# Nanobody design against a DUF4936 domain-containing protein

The target is a DUF4936 domain-containing protein from unclassified Betaproteobacteria.

Target sequence: MNYYVYYKLDPQAVLVARSRINELFEKIQQQFGVQGRWMRRRDDPTTYMEVYEGVKDETAFEAVMATEGPAVAPNRRLERFVSA

Starting nanobody, numbered sequentially along the chain: QVQLVESGGGLVQAGGSLRLSCAASGFTLGILAMAWYRQAPGKEREWVAAIEWRDGDTRYADSVKGRFTISRDNAKNTVYLQMNSLKPEDTAVYYCNVLADKGPYSYKRYWGQGTQVTVSA

Modelled complex:
């Protein structure tokens, strides 16, 4: 399963997310073997996205994301994608 | 009880300098970041600078980059804004803002009363 998690951050909240995102990516890498990527929408610089591709244990990943993700940013949207 | 105490505003000539301070108290779960915002007459409030509280990372609006420096004293829960090379366009009420940890899933913002900065030509 491929996961795409996005939210909006103002400039002050971006600094908090920057200081926390690598900690979240380390936890995800250790438990699921997946390297996260953190991206900013080119045409709306207030929108940020976390990308996690190739997740095998969906139930465990979604539980960890619900618990640990909010430390990076509140009001998170999670989308699930498979290869077309 | 949350308190934000701002100081250091005033009247200064263009090219001059001012230093703003904001002391924060009463944050039980802790401060995540502090920032300065400003509002000129007839304009919307705009973000000026921010500092992340744990690691000290900073960010500046393009209009102040290279002229303003944000810094912190964690022991005193105080943020500073050093404003150099001031321009008349910097004239505004400057507001301190705290982004506070409210719990595992939420942030809360707290605003100071504002301090007036007036830059004469």
């Amino acid at each position: 399963m491929n996961y795409y998690v996005y939210y909006k951050l103002d400039p002050q909240a971006v600094l908090v997310a920057r200081s926390r995102i690598n900690e979240l990516f380390e936890k995800i890498q250790q438990q699921f073997g997946v390297q996260g990527r953190w991206m900013r929408r080119r045409d709306d610089p207030t929108t940020y996205m976390e990308v996690y591709e190739g997740v095998k244990d969906e139930t465990a990943f979604e539980a960890v994301m619900a618990t640990e993700g909010p430390a990076v940013a509140p009001n998170r949207r999670l989308e699930r994608f498979v290869s077309a | 009880q949350v308190q934000l105490v701002e100081s250091g505003g005033g009247l200064v000539q263009a090219g001059g300098s001012l230093r703003l301070s904001c002391a924060a108290s009463g944050f039980t779960l802790g401060i995540l970041a502090m920032a300065w915002y400003r509002q000129a007459p007839g304009k919307e409030r705009e973000w000026v600078a921010a500092i992340e509280w744990r690691d000290g990372d900073t960010r500046y609006a393009d209009s102040v980059k290279g002229r303003f420096t944000i810094s912190r004293d964690n022991a005193k829960n105080t943020v500073y804004l050093q404003m150099n090379s001031l321009k008349p366009e910097d004239t505004a009420v400057y507001y301190c803002n705290v982004l506070a940890d409210k719990g595992p899933y939420s942030y809360k913002r707290y605003w100071g009363q504002g301090t007036q900065v007036t830059v004469s030509a």

All structures and binding effects described here are computed rather than measured, so experiments could give different results.

## Trial 1: Y107W

Y107W, in CDR3, is predicted to strengthen binding. The binder's Tyr107 rests against the target's Pro74, whereas Trp107 also reaches Ala13, Val16, Val72 and Ala73. The larger indole ring probably covers more of this nonpolar patch. Nearby, the binder's Leu32 gains contact with target Val16, and its Arg59 meets target Val14 while nearing the like-charged Arg18. This variant becomes the template, the design on which further changes are made.

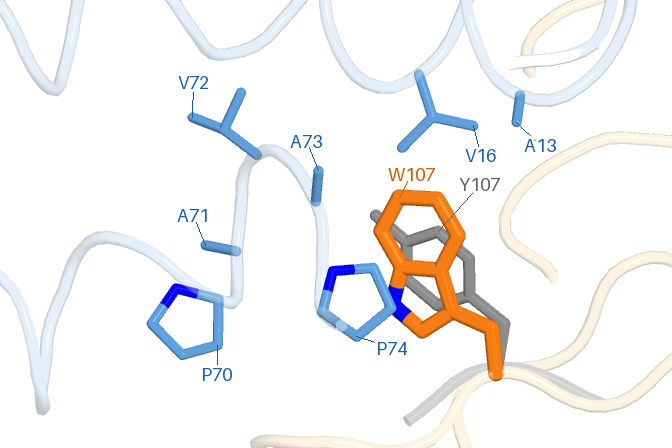
Y107W is shown with target Ala13, Val16 and Pro70 to Pro74, with the old side chain in gray, the new one in orange and target residues in blue. These views use one predicted model apiece and draw its polar contacts as dashes; the text counts only contacts that most of the models share.

## Trial 2: A50G + R54S

A50G + R54S is expected to reduce affinity sharply, and the complex cannot be modelled with confidence. Both positions lie in CDR2. In the template, Ala50 packs against target Gln12, while Arg54 forms a salt bridge with target Glu23 and a hydrogen bond to the Ser19 backbone. Glycine removes the packing methyl group and serine removes the charge, so either could be responsible. The template is kept.

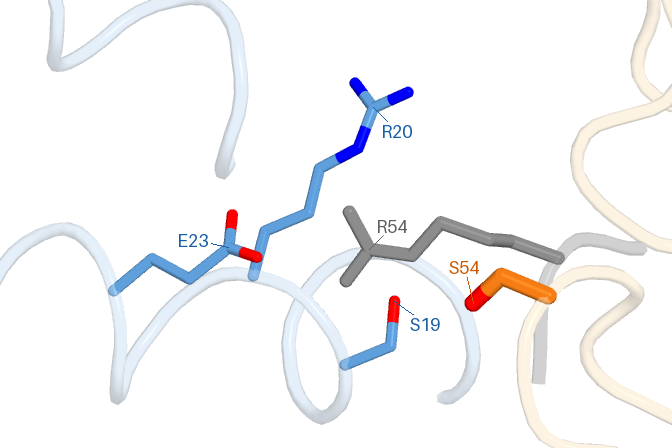
R54S is shown with target Ser19, Arg20 and Glu23.

## Trial 3: L99R + W107V

The L99R + W107V variant is expected to be a much weaker binder, with no reliable placement on the target. In the template's CDR3, Leu99 contacts target Ala13 and Trp107 spans the patch from Ala13 to Pro74. Arginine brings a charge to a nonpolar contact, and valine has far less reach than tryptophan. Both are plausible causes, and neither is carried forward.

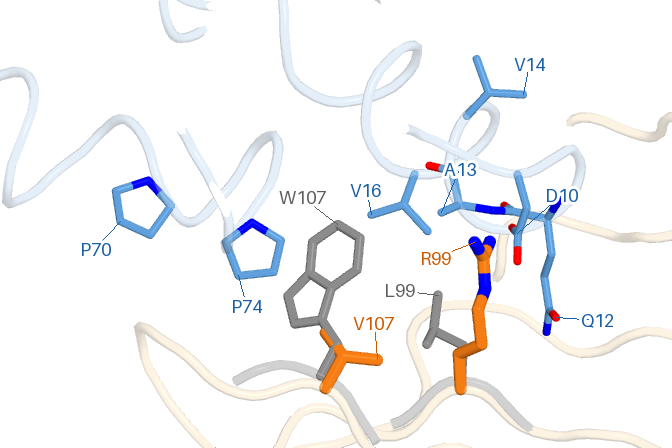
L99R + W107V is overlaid on the template's pose, with target residues including Gln12, Ala13, Val16 and Pro74.

## Trial 4: A33N + D57I

A33N + D57I is predicted to weaken binding greatly and leaves the binder's position uncertain. Ala33, in CDR1, lies against target Gln12 and shares a backbone hydrogen bond with it, while Asp57, in CDR2, only grazes target Leu15. The larger asparagine may crowd Gln12, although an effect of isoleucine cannot be excluded. Both changes are dropped.

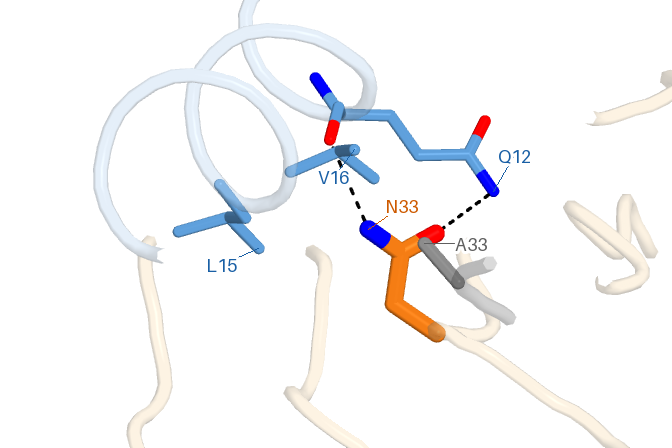
A33N is shown with target Gln12, Leu15 and Val16.

## Trial 5: E52Y + D57N

With E52Y + D57N, affinity is expected to fall steeply, and no dependable complex emerges. The template's Glu52, in CDR2, runs along target Leu15, Val16 and Ser19 and hydrogen bonds to the serine. A rigid aromatic ring may be unable to reproduce that fit. D57N is a milder change at a marginal contact with Leu15, but this trial cannot separate the two. The template stands.

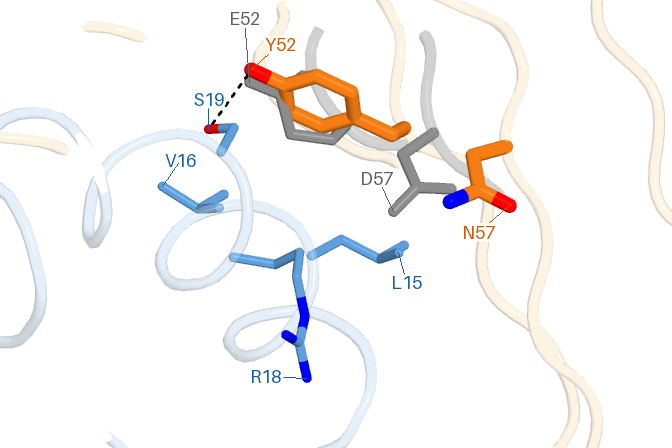
E52Y + D57N is shown with target Leu15, Val16, Arg18 and Ser19.

## Trial 6: A50F

A50F alone is predicted to weaken binding severely, and the model finds no convincing binding mode. The methyl group of the binder's Ala50 sits directly against target Gln12, which Ala33, Ala35, Tyr37 and Asn97 of the binder also surround. A phenyl ring probably takes up the space that the glutamine needs. Ala50 is retained.

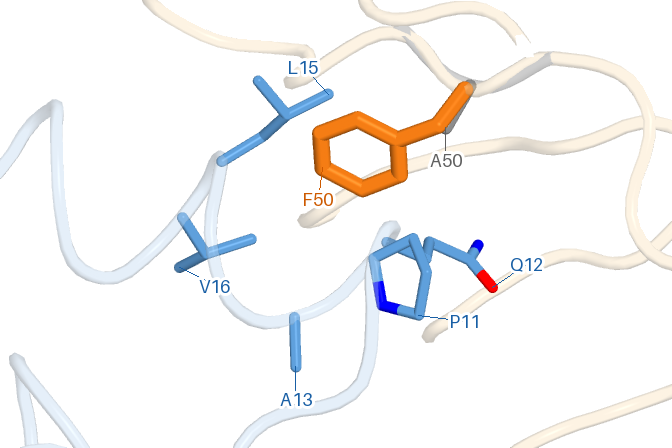
A50F is overlaid on the template's pose, with target Pro11, Gln12, Ala13, Leu15 and Val16.

## Trial 7: L32F + A50V

L32F + A50V is expected to give a far weaker binder, again without a trustworthy pose. The template's Leu32, in CDR1, contacts target Val16, and its Ala50 contacts Gln12. Both replacements are hydrophobic but add bulk where the surfaces already meet. Crowding by valine would agree with trial 6, though Phe32 may also contribute. Neither change is adopted.

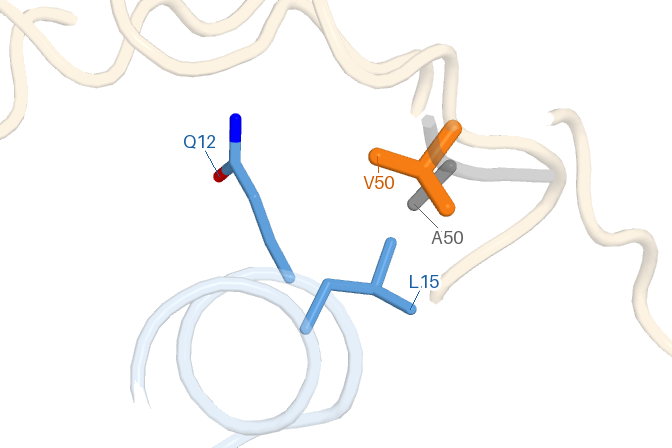
A50V is shown with target Gln12 and Leu15.

## Trial 8: R59Y

R59Y is expected to reduce affinity greatly, leaving the binding geometry unresolved. The binder's Arg59, in CDR2, lies across target Pro11, Val14 and Leu15, close to the positively charged Arg18. Tyrosine would remove that repulsion, so charge relief alone is evidently not enough. The flexible arginine chain may follow the helix surface better than a ring can. The template keeps Arg59.

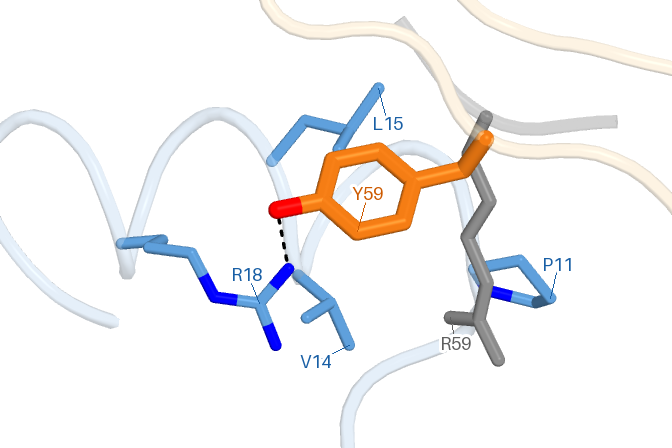
R59Y is shown with target Pro11, Val14, Leu15 and Arg18.

## Trial 9: A35M + R109E

A35M + R109E is predicted to weaken binding drastically, and no well-defined complex forms in the model. The binder's Ala35, in CDR1, borders target Gln12. Its Arg109, in CDR3, hydrogen bonds to the same glutamine and pairs with target Asp10. Methionine could crowd Gln12, while glutamate would replace attraction to Asp10 with repulsion. The pair is discarded.

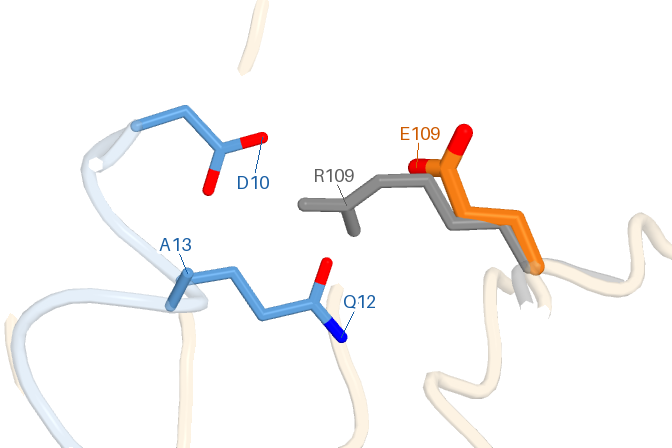
R109E is overlaid on the template's pose, with target Asp10, Gln12 and Ala13.

## Trial 10: L32W

The L32W variant is expected to be a weaker binder. Trp32 keeps the leucine's contact with target Val16 and extends to Arg20 and Ala71. However, the binder's Arg59 loses contact with target Val14, and its Tyr105 loses a hydrogen bond to the backbone of target Ala66. The ring may gain its contacts by displacing other parts of the interface. The template is unchanged.

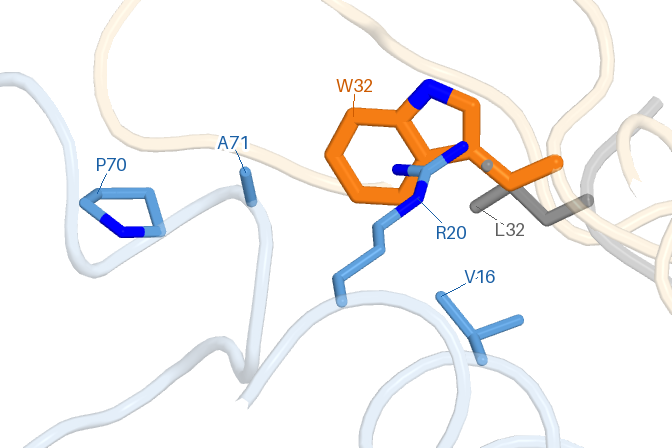
L32W is shown with target Val16, Arg20, Pro70 and Ala71.

## Trial 11: L99S + W107Y

For L99S + W107Y, a large reduction in affinity is expected, and the binder cannot be placed reliably. Tyrosine reverses the change that spread position 107 across the target's nonpolar patch. Serine puts a short polar group where Leu99 meets target Ala13. Because the starting design has a defined interface with Tyr107, Ser99 probably contributes to the loss. Neither change is kept.

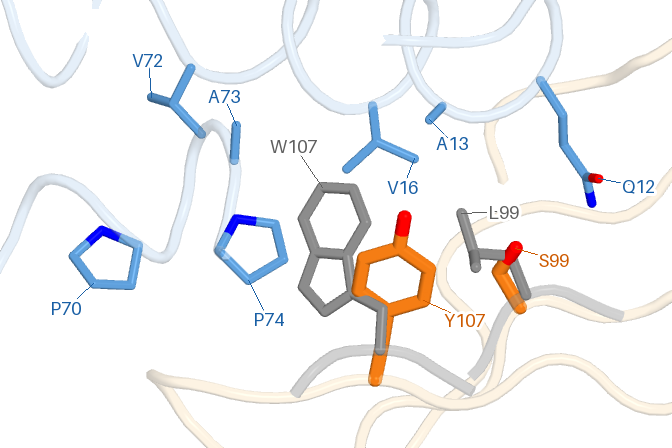
L99S + W107Y is overlaid on the template's pose, with target residues including Gln12, Ala13, Val16 and Pro74.

## Trial 12: L32A + S106G

L32A + S106G is expected to enhance affinity. Ala32 still reaches target Val16. In CDR3, Ser106 only skims target Pro74, and Gly106 lightly brushes Arg20, Pro70 and Ala71. The binder's Asp101 gains a salt bridge with target Arg20, while Ala33 loses its packing against Gln12 and Tyr105 loses its packing against Pro70 and its hydrogen bond to Ala66.

Less bulk at position 32 or a more flexible loop may allow the new charge pair to form, but neither change is tested alone. Both enter the template.

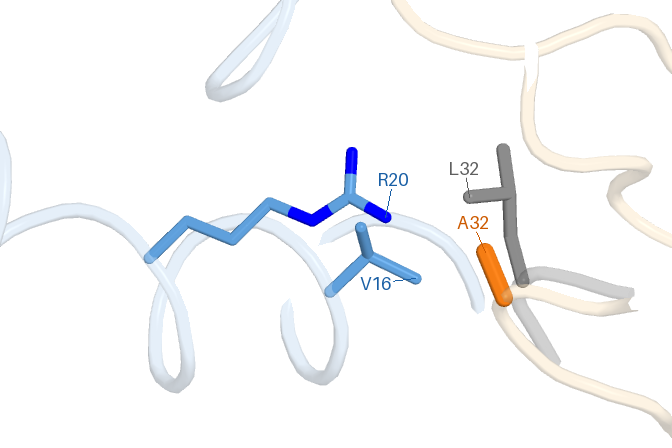
L32A is shown with target Val16 and Arg20.

## Trial 13: L99N + D101A

L99N + D101A is predicted to weaken binding substantially. Leu99 now contacts both Gln12 and Ala13 of the target, whereas Asn99 retains only Gln12. Ala101 cannot form the salt bridge with target Arg20 and scarcely reaches it. The binder's Tyr105 gains contact with target Thr67, which apparently does not offset the combined loss of nonpolar packing and charge pairing. The template stays as it is.

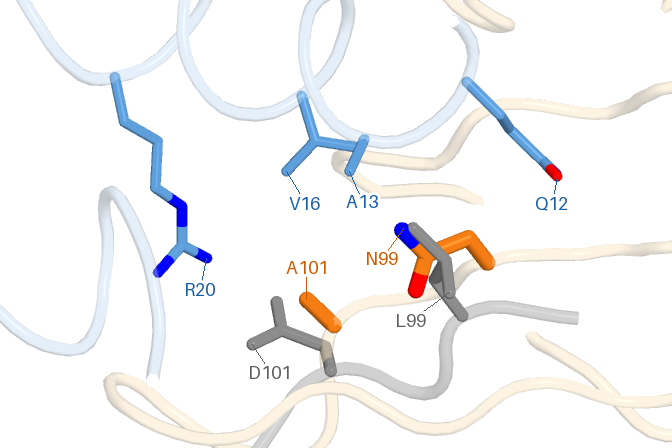
L99N + D101A is shown with target Gln12, Ala13, Val16 and Arg20.

## Trial 14: N97K

N97K, in CDR3, is expected to make a much weaker binder. Asn97 forms both backbone and side-chain hydrogen bonds with target Gln12. Lys97 merely lies against the glutamine and forms a salt bridge with target Asp10, and the binder's Arg109 also loses its hydrogen bond to Gln12. The hydrogen bonding around Gln12 therefore appears to matter more than an extra charge pair. Asn97 remains.

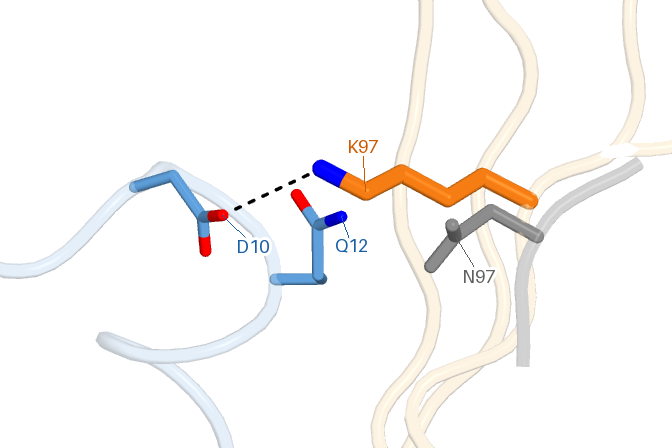
N97K is shown with target Asp10 and Gln12.

## Trial 15: A50W + I51W

A50W + I51W is expected to cut affinity sharply and yields no credible model of the complex. In the template's CDR2, Ala50 contacts target Gln12, while Ile51 has only a glancing contact with Leu15. Trp50 probably obstructs the glutamine, as inferred for Phe50, and Trp51 could additionally disturb the binder's own packing. Both are set aside.

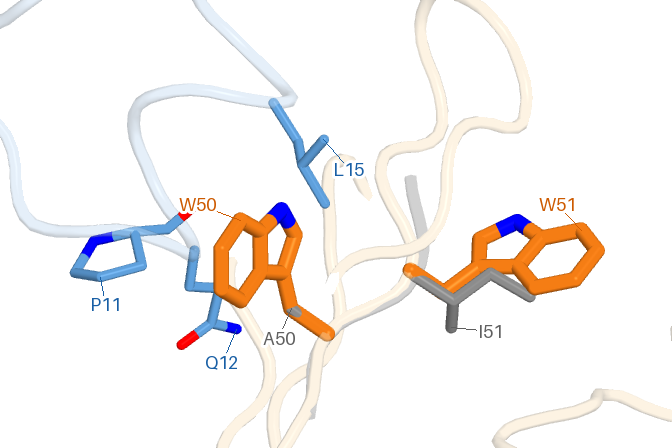
A50W + I51W is overlaid on the template's pose, with target Pro11, Gln12 and Leu15.

## Trial 16: P104F + R109K

P104F + R109K is predicted to weaken binding. In CDR3, Pro104 and Phe104 both make only faint contact around target Pro70. Lys109 preserves the salt bridge with target Asp10 but lacks the arginine's hydrogen bond to Gln12, and the backbone hydrogen bond between Asn97 and Gln12 also disappears. Arginine's branched tip may be better at serving both partners, although losing the proline could also matter. The template is retained.

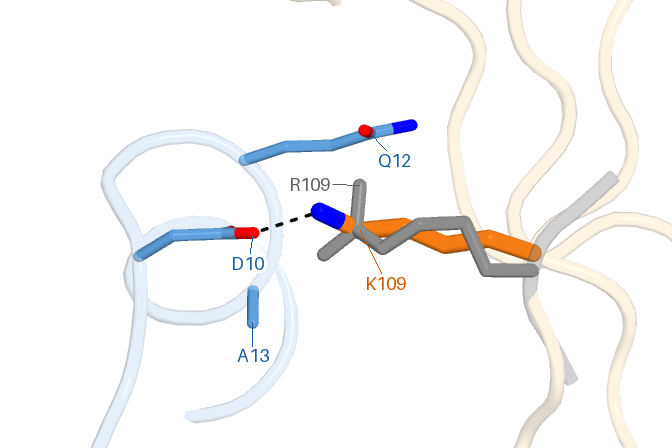
R109K is shown with target Asp10, Gln12 and Ala13.

## Trial 17: D57N + Y105T

D57N + Y105T is predicted to strengthen binding greatly. The binder's Asp57 now packs against target Leu15, and Asn57 contacts it more loosely. In CDR3, Tyr105 only grazes target Pro70, while Thr105 grazes Pro70 and Pro74. These contacts do not explain the gain, and it cannot be assigned to either change. The pair forms the new template. Since asparagine is accepted here, Tyr52 is the likelier cause of the result in trial 5.

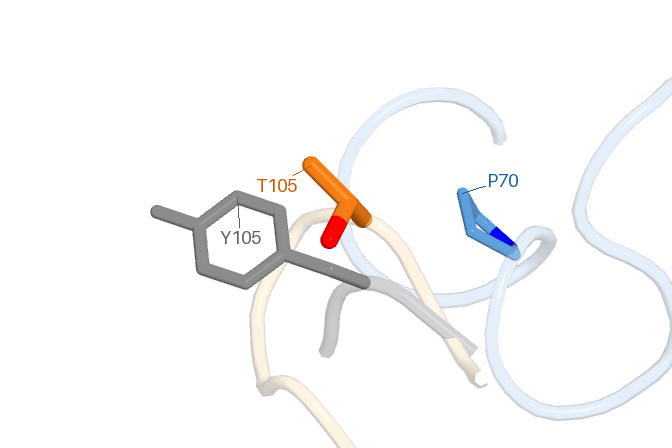
Y105T is shown with target Pro70.

## Trial 18: P104G

P104G is expected to reduce affinity. The binder's Pro104 makes only light contact with target Ala66 and Pro70, and Gly104 has no consistent contact at all. So small a difference in contacts offers little explanation. Proline may instead help hold CDR3 in shape, which would also fit the result with Phe104 in trial 16. Pro104 is kept.

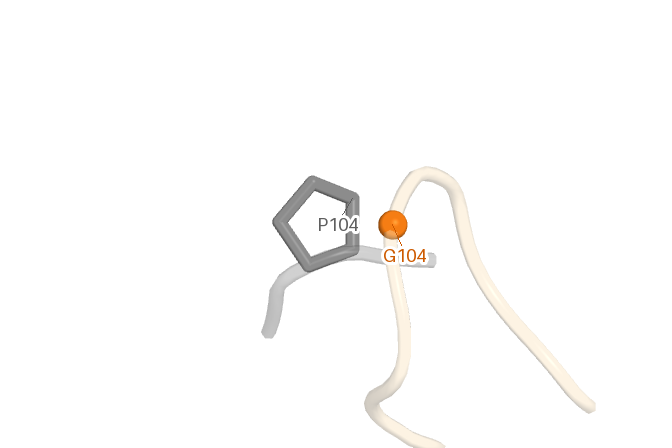
P104G is shown, with no target residue near enough to be drawn.

## Trial 19: L99I + D101L

The L99I + D101L variant is expected to be a weaker binder. Ile99 preserves the contacts with target Gln12 and Ala13, while Leu101 exchanges the Arg20 salt bridge for packing against target Ala71. Arg20 now meets the binder's Ile31 and its like-charged Arg54. The binder also loses the contacts of Ala32 with Val16 and Trp107 with Ala13, and the hydrogen bond from Tyr37 to Asp10. Leaving Arg20 without its acidic partner is a plausible cause, though Ile99 may contribute. Neither change is carried forward.

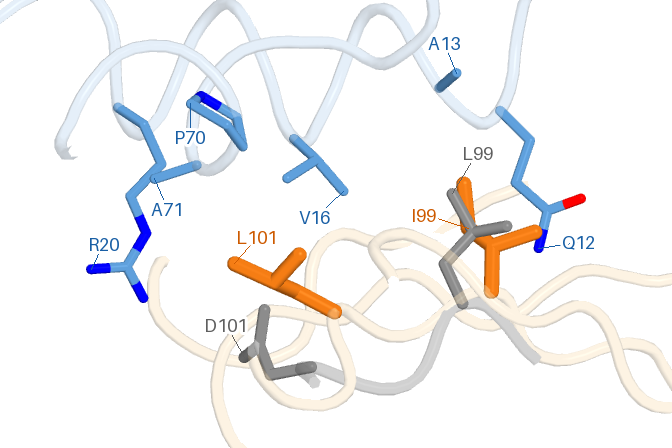
L99I + D101L is shown with target residues including Gln12, Ala13, Arg20 and Ala71.

## Final design

The best design is the template from trial 17, which carries L32A + D57N + Y105T + S106G + Y107W. It is expected to be a much stronger binder than the starting design, and its interface is modelled with confidence.

Final sequence: QVQLVESGGGLVQAGGSLRLSCAASGFTLGIAAMAWYRQAPGKEREWVAAIEWRDGNTRYADSVKGRFTISRDNAKNTVYLQMNSLKPEDTAVYYCNVLADKGPTGWKRYWGQGTQVTVSA

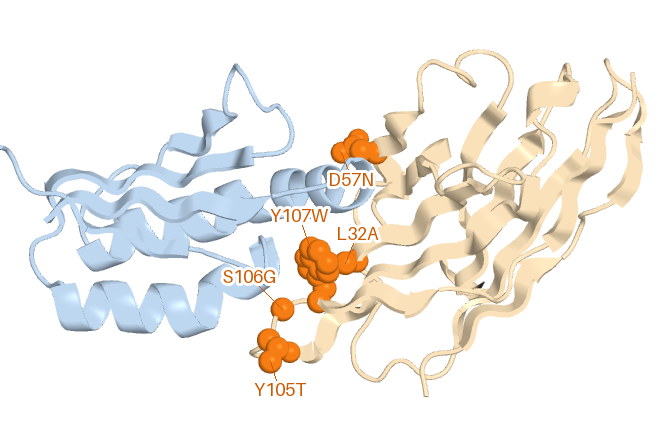
The whole final complex is shown with the target in pale blue, the binder in pale orange and the side chains that differ from the start as orange spheres.

## What the target wants from a binder

The predictions favor a close-fitting pocket for target Gln12. Small alanines at binder positions 33, 35 and 50 appear to leave it room, while Asn97, Arg109 and the framework residue Tyr37 supply hydrogen bonds.

Around that pocket, the predictions favor nonpolar packing, with Leu99 against target Gln12 and Ala13, Trp107 against Ala13 and Pro74, and Ala32 against Val16. The framework residue Trp47 and the flexible Arg59 cover target Pro11, with Arg59 also reaching Leu15. Glu52 hydrogen bonds to target Ser19. Complementary charges complete the modelled interface, pairing the binder's Arg109, Asp101 and Arg54 with the target's Asp10, Arg20 and Glu23, respectively. At the edges, Pro104 is preferred, and Asn57 with Thr105 is favored as a pair.

The predictions argue against a large side chain at position 50, tryptophan at 32, tyrosine at 59, glycine at 104 and trading the Gln12 hydrogen bonds for a salt bridge. Polar residues at 99 and removal of the partners of the target's charged residues also appear unfavorable, although that evidence comes only from combined changes.